# Variants of a helical minibinder against the effector TSP1

Target, effector TSP1 from leotiomyceta: MQITKTLVATLFAASTAFAAPTPADKSMMAAVPEWTITNLKRVCNAGNTSCTWTFGVDTHLATATSCTYVVKANANASQASGGPVTCGPYTITSSWSGQFGPNNGFTTFAVTDFSKKLIVWPAYTDVQVQAGKVVSPNQSYAPANLP

Starting minibinder, 73 residues: QSFKEKAEEALDEVKELGEQIKDENDKEVIRLEQAFRFLTNQYAIAETEKSFEKVLKFLKILKKEVKNYLKKQ

The predicted pose of the binder on its target:
């Protein structure tokens, strides 16, 4: 997925901004609010061939967008990549990783608004979403600019 | 030095190493960057000594993987 590769490379560079923000230019510039991913849950069917993720995307500047995002696979859909899926103004992709060993699996999303050139990368562990539980509290992410 | 402080330093170290990567389109780099974003998120939500220790453990693994990648490029 071309979008995923470009955004991941930008993600490494953008992550350097997790240090305390530099006292910025004059305060007259408006900050872009964090995007809050609300009420995120994952429900997989018994055969683990389809996992449905539901969540809201709340930019705090407009009415939140409700998203349904389905990942299907012949087996182990809970560990499959997904997307792209369009949800309102957003394009959503995902991939699962087990690189930190058993019981430490996690899914990373790319949630992109191409018209505004903004992206966030929400991530959730298998433990956080097991048994269909809703992730609480909601998680928020500072959007990054697309190249 | 606390596990929170150690994890924060490890995050900074991985970030600095990742900035040395030249081929950002490599599939291995994409995997390393996904892990870095995940651990950054886990650090941000950690609230206990045990959770920071777990984040630090995985950051040390990621740091070694990024160093190994840099030796090959």
């Amino acid at each position: 997925m071309q979008i995923t590769k470009t955004l991941v490379a930008t993600l490494f560079a953008a992550s350097t901004a997790f240090a305390a923000p530099t006292p910025a230019d004059k305060s007259m510039m408006a900050a872009v609010p964090e995007w809050t991913i609300t009420n995120l849950k994952r429900v997989c069917n018994a055969g683990n061939t389809s996992c449905t993720w539901t969540f809201g995307v709340d930019t705090h500047l407009a009415t939140a967008t409700s998203c349904t995002y389905v990942v299907k696979a012949n087996a182990n859909a809970s560990q499959a990549s997904g997307g792209p899926v369009t949800c309102g103004p957003y394009t959503i992709t995902s991939s699962w990783s087990g690189q930190f060993g058993p019981n430490n699996g996690f899914t990373t999303f790319a949630v992109t608004d191409f018209s505004k050139k903004l992206i966030v990368w929400p991530a959730y562990t298998d433990v956080q979403v097991q048994a269909g539980k809703v992730v609480s509290p909601n998680q928020s992410y500072a959007p990054a600019n697309l190249p | 030095q606390s596990f929170k402080e150690k994890a924060e330093e490890a995050l900074d170290e991985v970030k600095e190493l990742g900035e040395q990567i030249k081929d950002e389109n490599d599939k291995e780099v994409i995997r390393l960057e996904q892990a870095f974003r995940f651990l950054t998120n886990q650090y941000a939500i950690a609230e206990t000594e045990k959770s920071f220790e777990k984040v630090l453990k995985f950051l040390k693994i990621l740091k070694k993987e990024v160093k190994n990648y840099l030796k090959k490029q």

Nothing was tested in the laboratory: all structures and all effects on binding are computational predictions.

The site combined the target's largely hydrophobic N-terminal segment, including L11, F12 and F18, with strands and loops bearing the aromatic residues F100, F106, W121 and Y141. Helix 2 of the starting binder lay across this surface and supplied most of the contacts, while helix 3 met target F100 and N104. Each variant was made from, and compared with, the best design so far.

## 1. K54L/I61A

The K54L/I61A variant underperformed the starting design in silico and was dropped. On binder helix 3, K54 had hydrogen-bonded to target N104 and I61 had rested against target F100. Neither replacement kept a steady contact, and binder Q34 also lost its hydrogen bond to target S95. Alanine is probably too short to reach the phenyl ring, and leucine's side chain cannot donate a hydrogen bond, but the two effects were not separated.

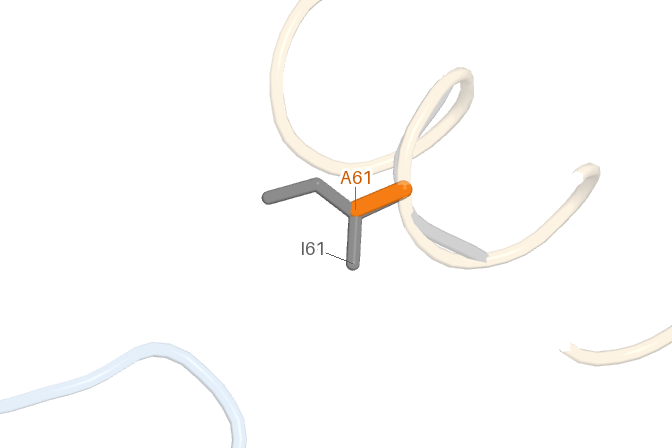
I61A, with the old binder laid onto the new pose, the old side chain gray and the new one orange; target residues, otherwise blue, are too distant to be drawn. Each close-up shows one of several predicted models, with close polar atoms joined by dashes; the discussion ignores those that don't recur across predictions.

## 2. F36R/K54R

F36R/K54R performed about as well as the starting design in silico and was not kept. Binder F36, on helix 2, had packed against target F12 and S15, whereas arginine only grazed target T22. Binder R54 did not retain the hydrogen bond to target N104, and the pose shifted. The contacts do not explain why these losses carried no evident cost.

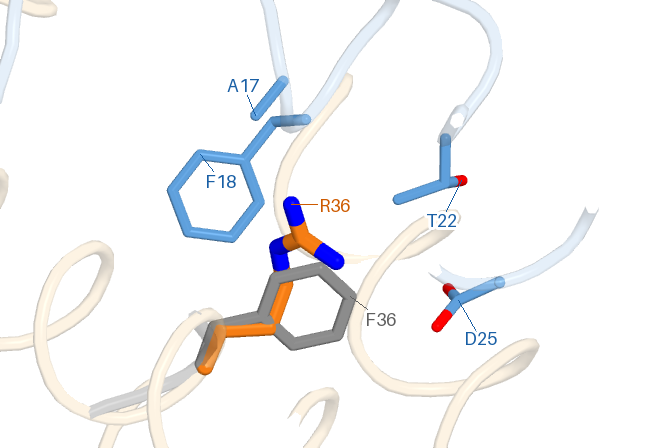
F36R, with the old binder laid onto the new pose, beside target A17, F18, T22 and D25.

## 3. F36Y/A44K

With F36Y/A44K, the binder outperformed the starting design in silico, and both edits were carried forward. Binder Y36 still lay against target F12, though no longer against S15. Further along helix 2, A44 had made no lasting contact, but lysine formed a salt bridge with target E34 and a hydrogen bond to the backbone of target S140. A long, charged side chain reaching these polar groups is a plausible source of the gain, although neither edit was tested alone.

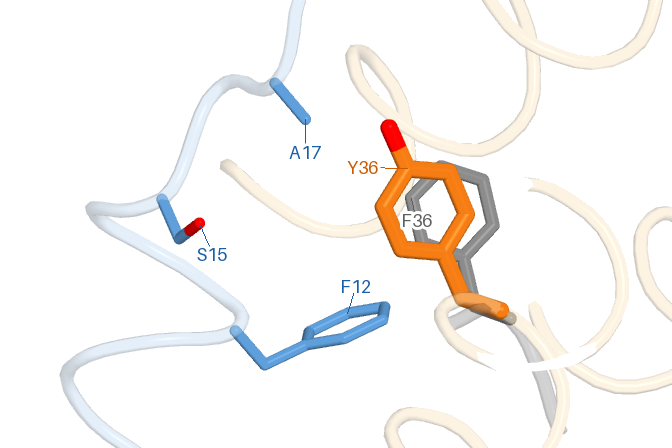
F36Y, shown with target F12, S15 and A17.

## 4. K54Y

K54Y underperformed the best design so far in silico, so lysine stayed. The hydrogen bond to target N104 gave way to glancing contacts with target N104 and T125. The pose shifted, bringing binder I21 and E33 against target F18 and binder Y36 against target A17. Since variant 2 lost the same bond without penalty, a poor fit of the rigid ring may have mattered more than the bond itself.

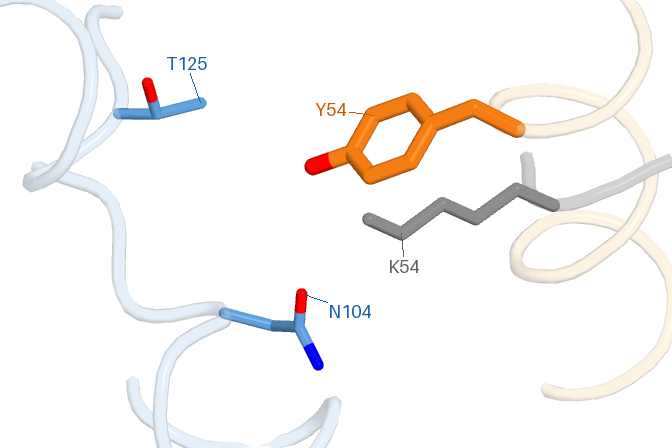
K54Y, shown with target N104 and T125.

## 5. R37H

The single edit R37H outperformed the best design so far in silico and was adopted. In the middle of binder helix 2, arginine had hydrogen-bonded to the backbone of target L11 and leaned on target W121. Histidine gave up the bond but kept the tryptophan contact, in a shifted pose. A compact ring may suit this aromatic neighbourhood better than a long, charged chain, though the contacts alone do not establish that.

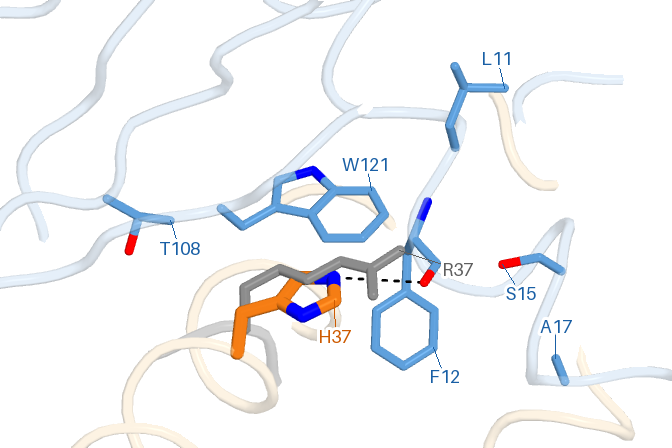
R37H among target L11, F12, S15, A17, T108 and W121.

## 6. H37A

In silico, H37A underperformed the best design so far by a wide margin, and histidine was retained. Alanine still contacted target W121, but the binder moved: its V14, K15 and I21 engaged target F12, while its I45 left target Q139. Touching the tryptophan was evidently not enough. A larger side chain may be needed to fill the space beside it and keep helix 2 seated.

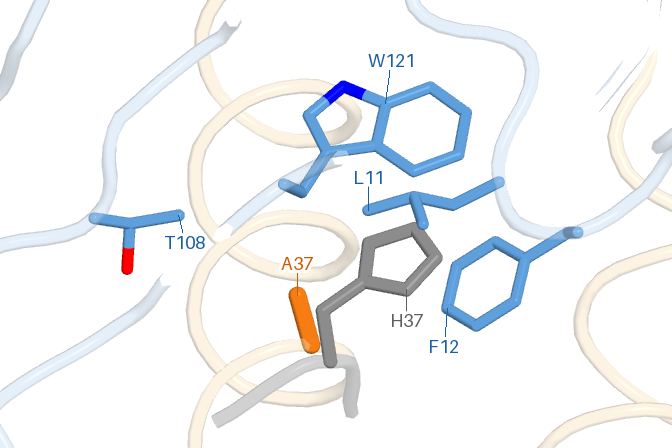
H37A, shown with target L11, F12, T108 and W121.

## 7. E33H

E33H roughly matched the best design so far in silico and was not carried forward. Binder E33, on helix 2, had only brushed target F12 and A13. Histidine packed against target A13, A17, F18 and W121 and hydrogen-bonded to the F18 backbone. This richer set of contacts brought no predicted advantage, for reasons the structure left unclear.

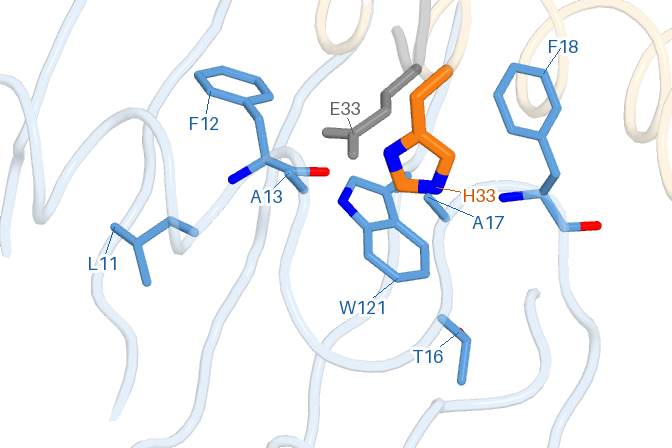
E33H among target residues including F12, A13, A17, F18 and W121.

## 8. K44R

The K44R variant was level with the best design so far in silico, and lysine remained. Arginine preserved the salt bridge with target E34 but not the hydrogen bond to the target S140 backbone. Elsewhere, binder E19 met target A19 and binder L32 met target F18. Either positive side chain appeared able to serve the target's glutamate.

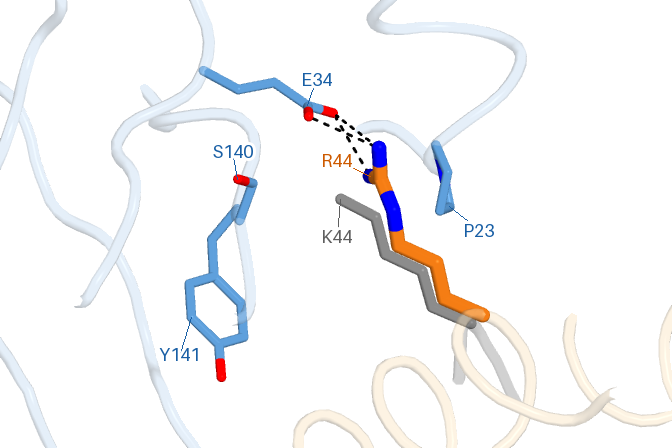
K44R, shown with target P23, E34, S140 and Y141.

## 9. H37Y

H37Y neither outperformed nor underperformed the best design so far in silico, and was not kept. Tyrosine maintained the contact with target W121, added packing against target A20 and T108, and hydrogen-bonded to the target F12 backbone. Binder K15 gained hydrogen bonds to the backbone of target F18 and A20, while binder R31 stopped packing against target Q99. Together with variants 5 and 6, this suggests that binder position 37 favors an aromatic ring without requiring histidine.

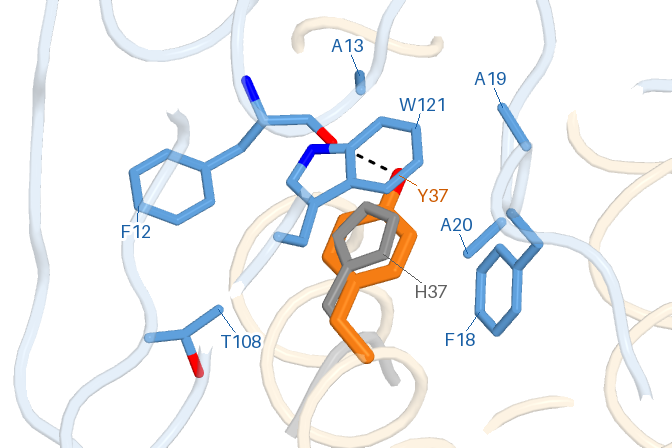
H37Y among target residues including F12, A20, T108 and W121.

## 10. R31A/K44E

The pair R31A/K44E made no clear difference in silico, leaving the best design so far unchanged. Binder R31, on helix 2, had packed against target Q99 and hydrogen-bonded to it, whereas alanine hardly reached it. Binder E44 lost the links to target E34 and S140 but formed a salt bridge with target K26. Having both charges within reach on the target may explain why the reversal was tolerated, although the edits could also have offset each other.

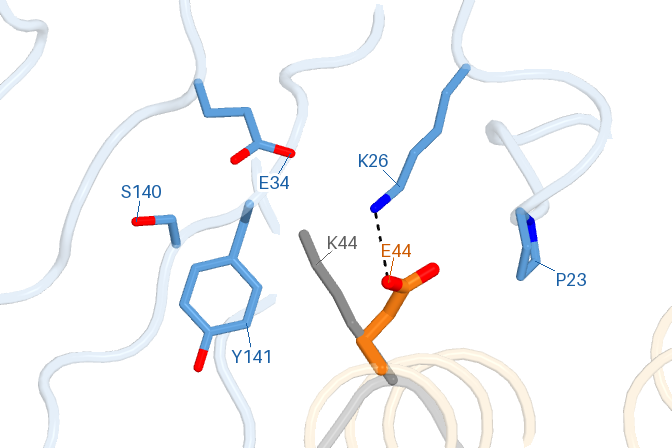
K44E, shown with target P23, K26, E34, S140 and Y141.

## 11. N41Y

N41Y performed on a par with the best design so far in silico and was set aside. Binder N41, on helix 2, had rested against target Y141. Tyrosine kept that contact and extended to target Q139, which binder I45 no longer packed against. The larger side chain may simply have traded one contact for another.

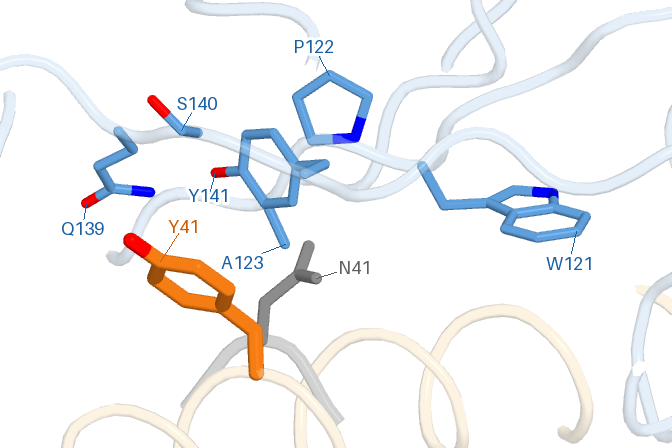
N41Y beside target residues including W121, Q139 and Y141.

## 12. F38A

The F38A variant underperformed the best design so far in silico and was discarded. From binder helix 2, F38 had nestled among target F100, F106, A123 and T125. Alanine reached only F106, and a new contact between binder Q42 and target T125 did not compensate. The phenyl ring probably fills a mostly hydrophobic hollow that a methyl group leaves largely empty.

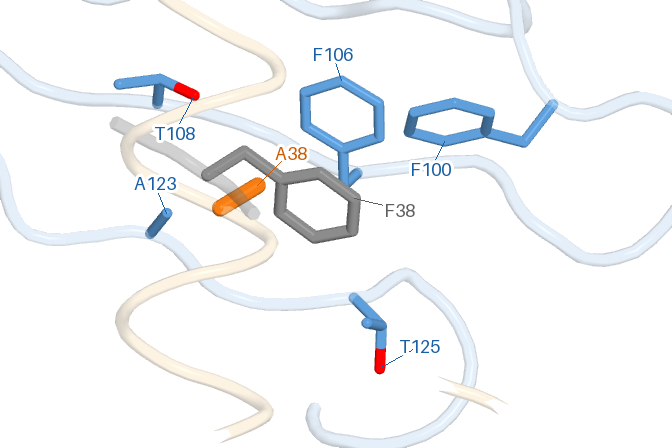
F38A among target F100, F106, T108, A123 and T125.

## 13. N25Y/N41R

Combining N25Y/N41R gave a variant that underperformed the best design so far in silico, and neither edit was kept. Binder loop position 25 merely exchanged a marginal contact with target T10 for one with A9. Binder R41 stayed against target Y141 and added hydrogen bonds to target Q139 and the S140 backbone. However, binder K44 lost its own bond to that backbone, and binder R31 and I45 lost their packing against target Q99 and Q139, respectively. Arginine may have competed with its neighbours for partners, but a cost from the tyrosine cannot be excluded.

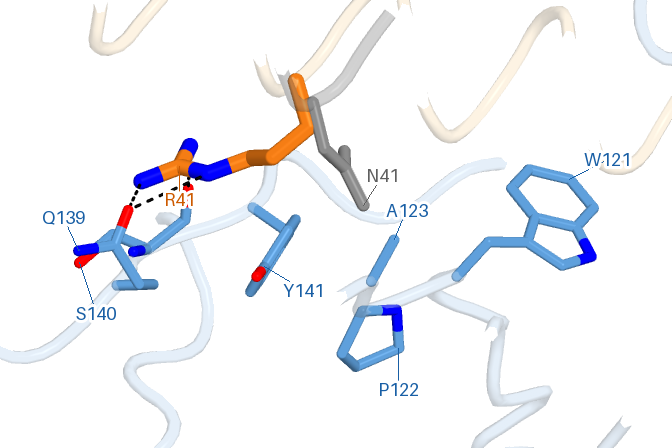
N41R beside target residues including Q139, S140 and Y141.

## 14. K15S/N25S

K15S/N25S came out about even with the best design so far in silico and was not adopted. Binder position 15, on helix 1, had no stable target contact as either lysine or serine, and loop position 25 lost only a faint touch on target T10. Both positions seemed peripheral in this pose.

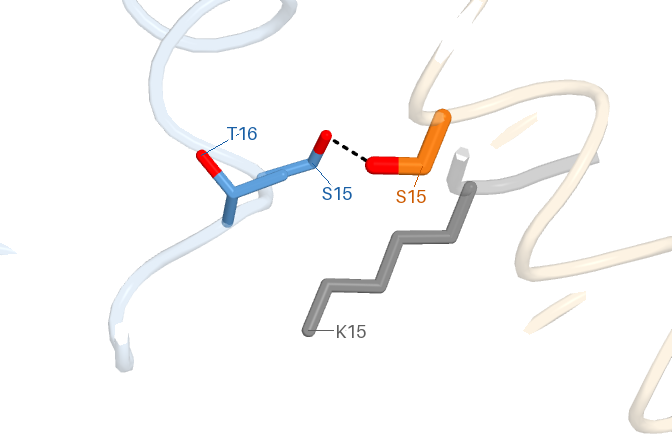
Binder edit K15S, shown with target S15 and T16.

## 15. I21V

For I21V, performance in silico resembled that of the best design so far, and isoleucine stayed. This binder loop residue had only skimmed target F18, and the shorter valine made no persistent contact. There was probably little packing to lose.

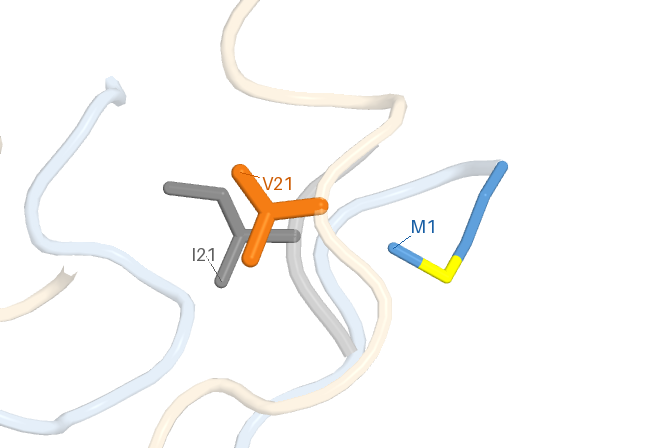
I21V, shown with target M1.

## 16. R31K/Q42R

R31K/Q42R outperformed the best design so far in silico, and both edits were kept. Binder K31 retained only a slight contact with target Q99, losing the arginine's hydrogen bond, and binder I45 came away from target Q139. On helix 2, Q42 had scarcely reached target T125 and Q128, whereas arginine packed against T125 and hydrogen-bonded to Q128. Its longer reach offers a possible explanation, but no variant isolated either edit.

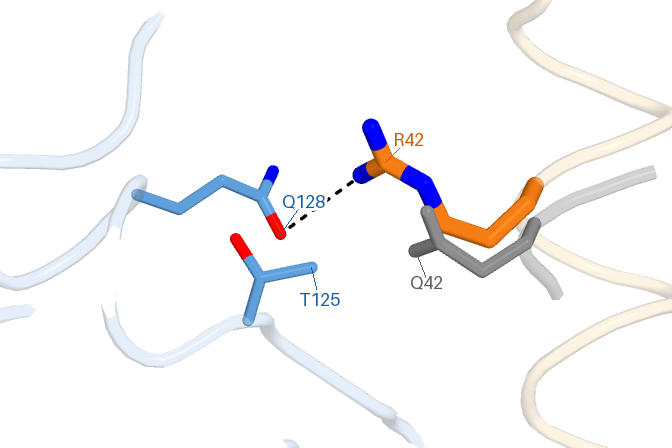
Q42R, shown with target T125 and Q128.

## The resulting design

Best design overall: QSFKEKAEEALDEVKELGEQIKDENDKEVIKLEQAYHFLTNRYKIAETEKSFEKVLKFLKILKKEVKNYLKKQ

This design carried R31K/F36Y/R37H/Q42R/A44K and far outperformed the starting design in silico, with a confidently predicted interface.

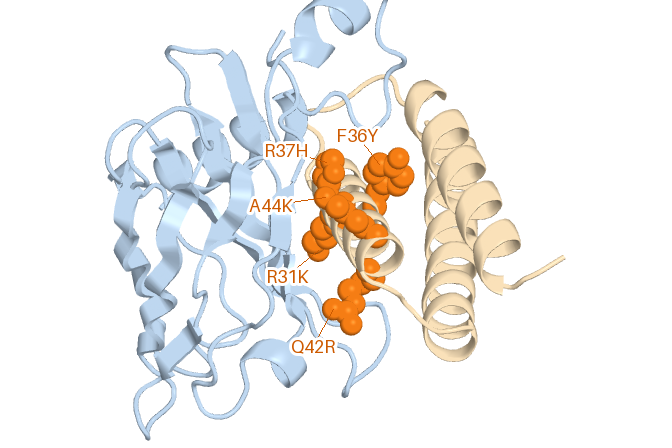
The whole final complex, with the target pale blue, the binder pale orange and side chains that differ from the start as orange spheres.

## What the predictions favor against TSP1

The predictions favored an interface carried by binder helix 2, with aromatic side chains at its centre. Single edits gave the clearest evidence: histidine or tyrosine at binder position 37 against target W121, and phenylalanine at position 38 against target F100 and F106. In the final model, binder A35, L39, F58 and I61 also surrounded target F100, while binder I30 and Y36 met the hydrophobic N-terminal segment.

Around this core, the favored design used long polar side chains: binder R42 toward target Q128, K44 toward target E34 and S140, and K54 toward target N104. Support for R42 and K44 came from paired edits, and position 44 appeared to accept either charge.

The predictions argued against alanine at binder position 38 and especially at 37, against tyrosine at 54, and against the combinations K54L/I61A and N25Y/N41R. Trimming peripheral binder positions 15, 21 and 25 changed little, and extra contacts at positions 33 and 41 did not in themselves improve predicted binding.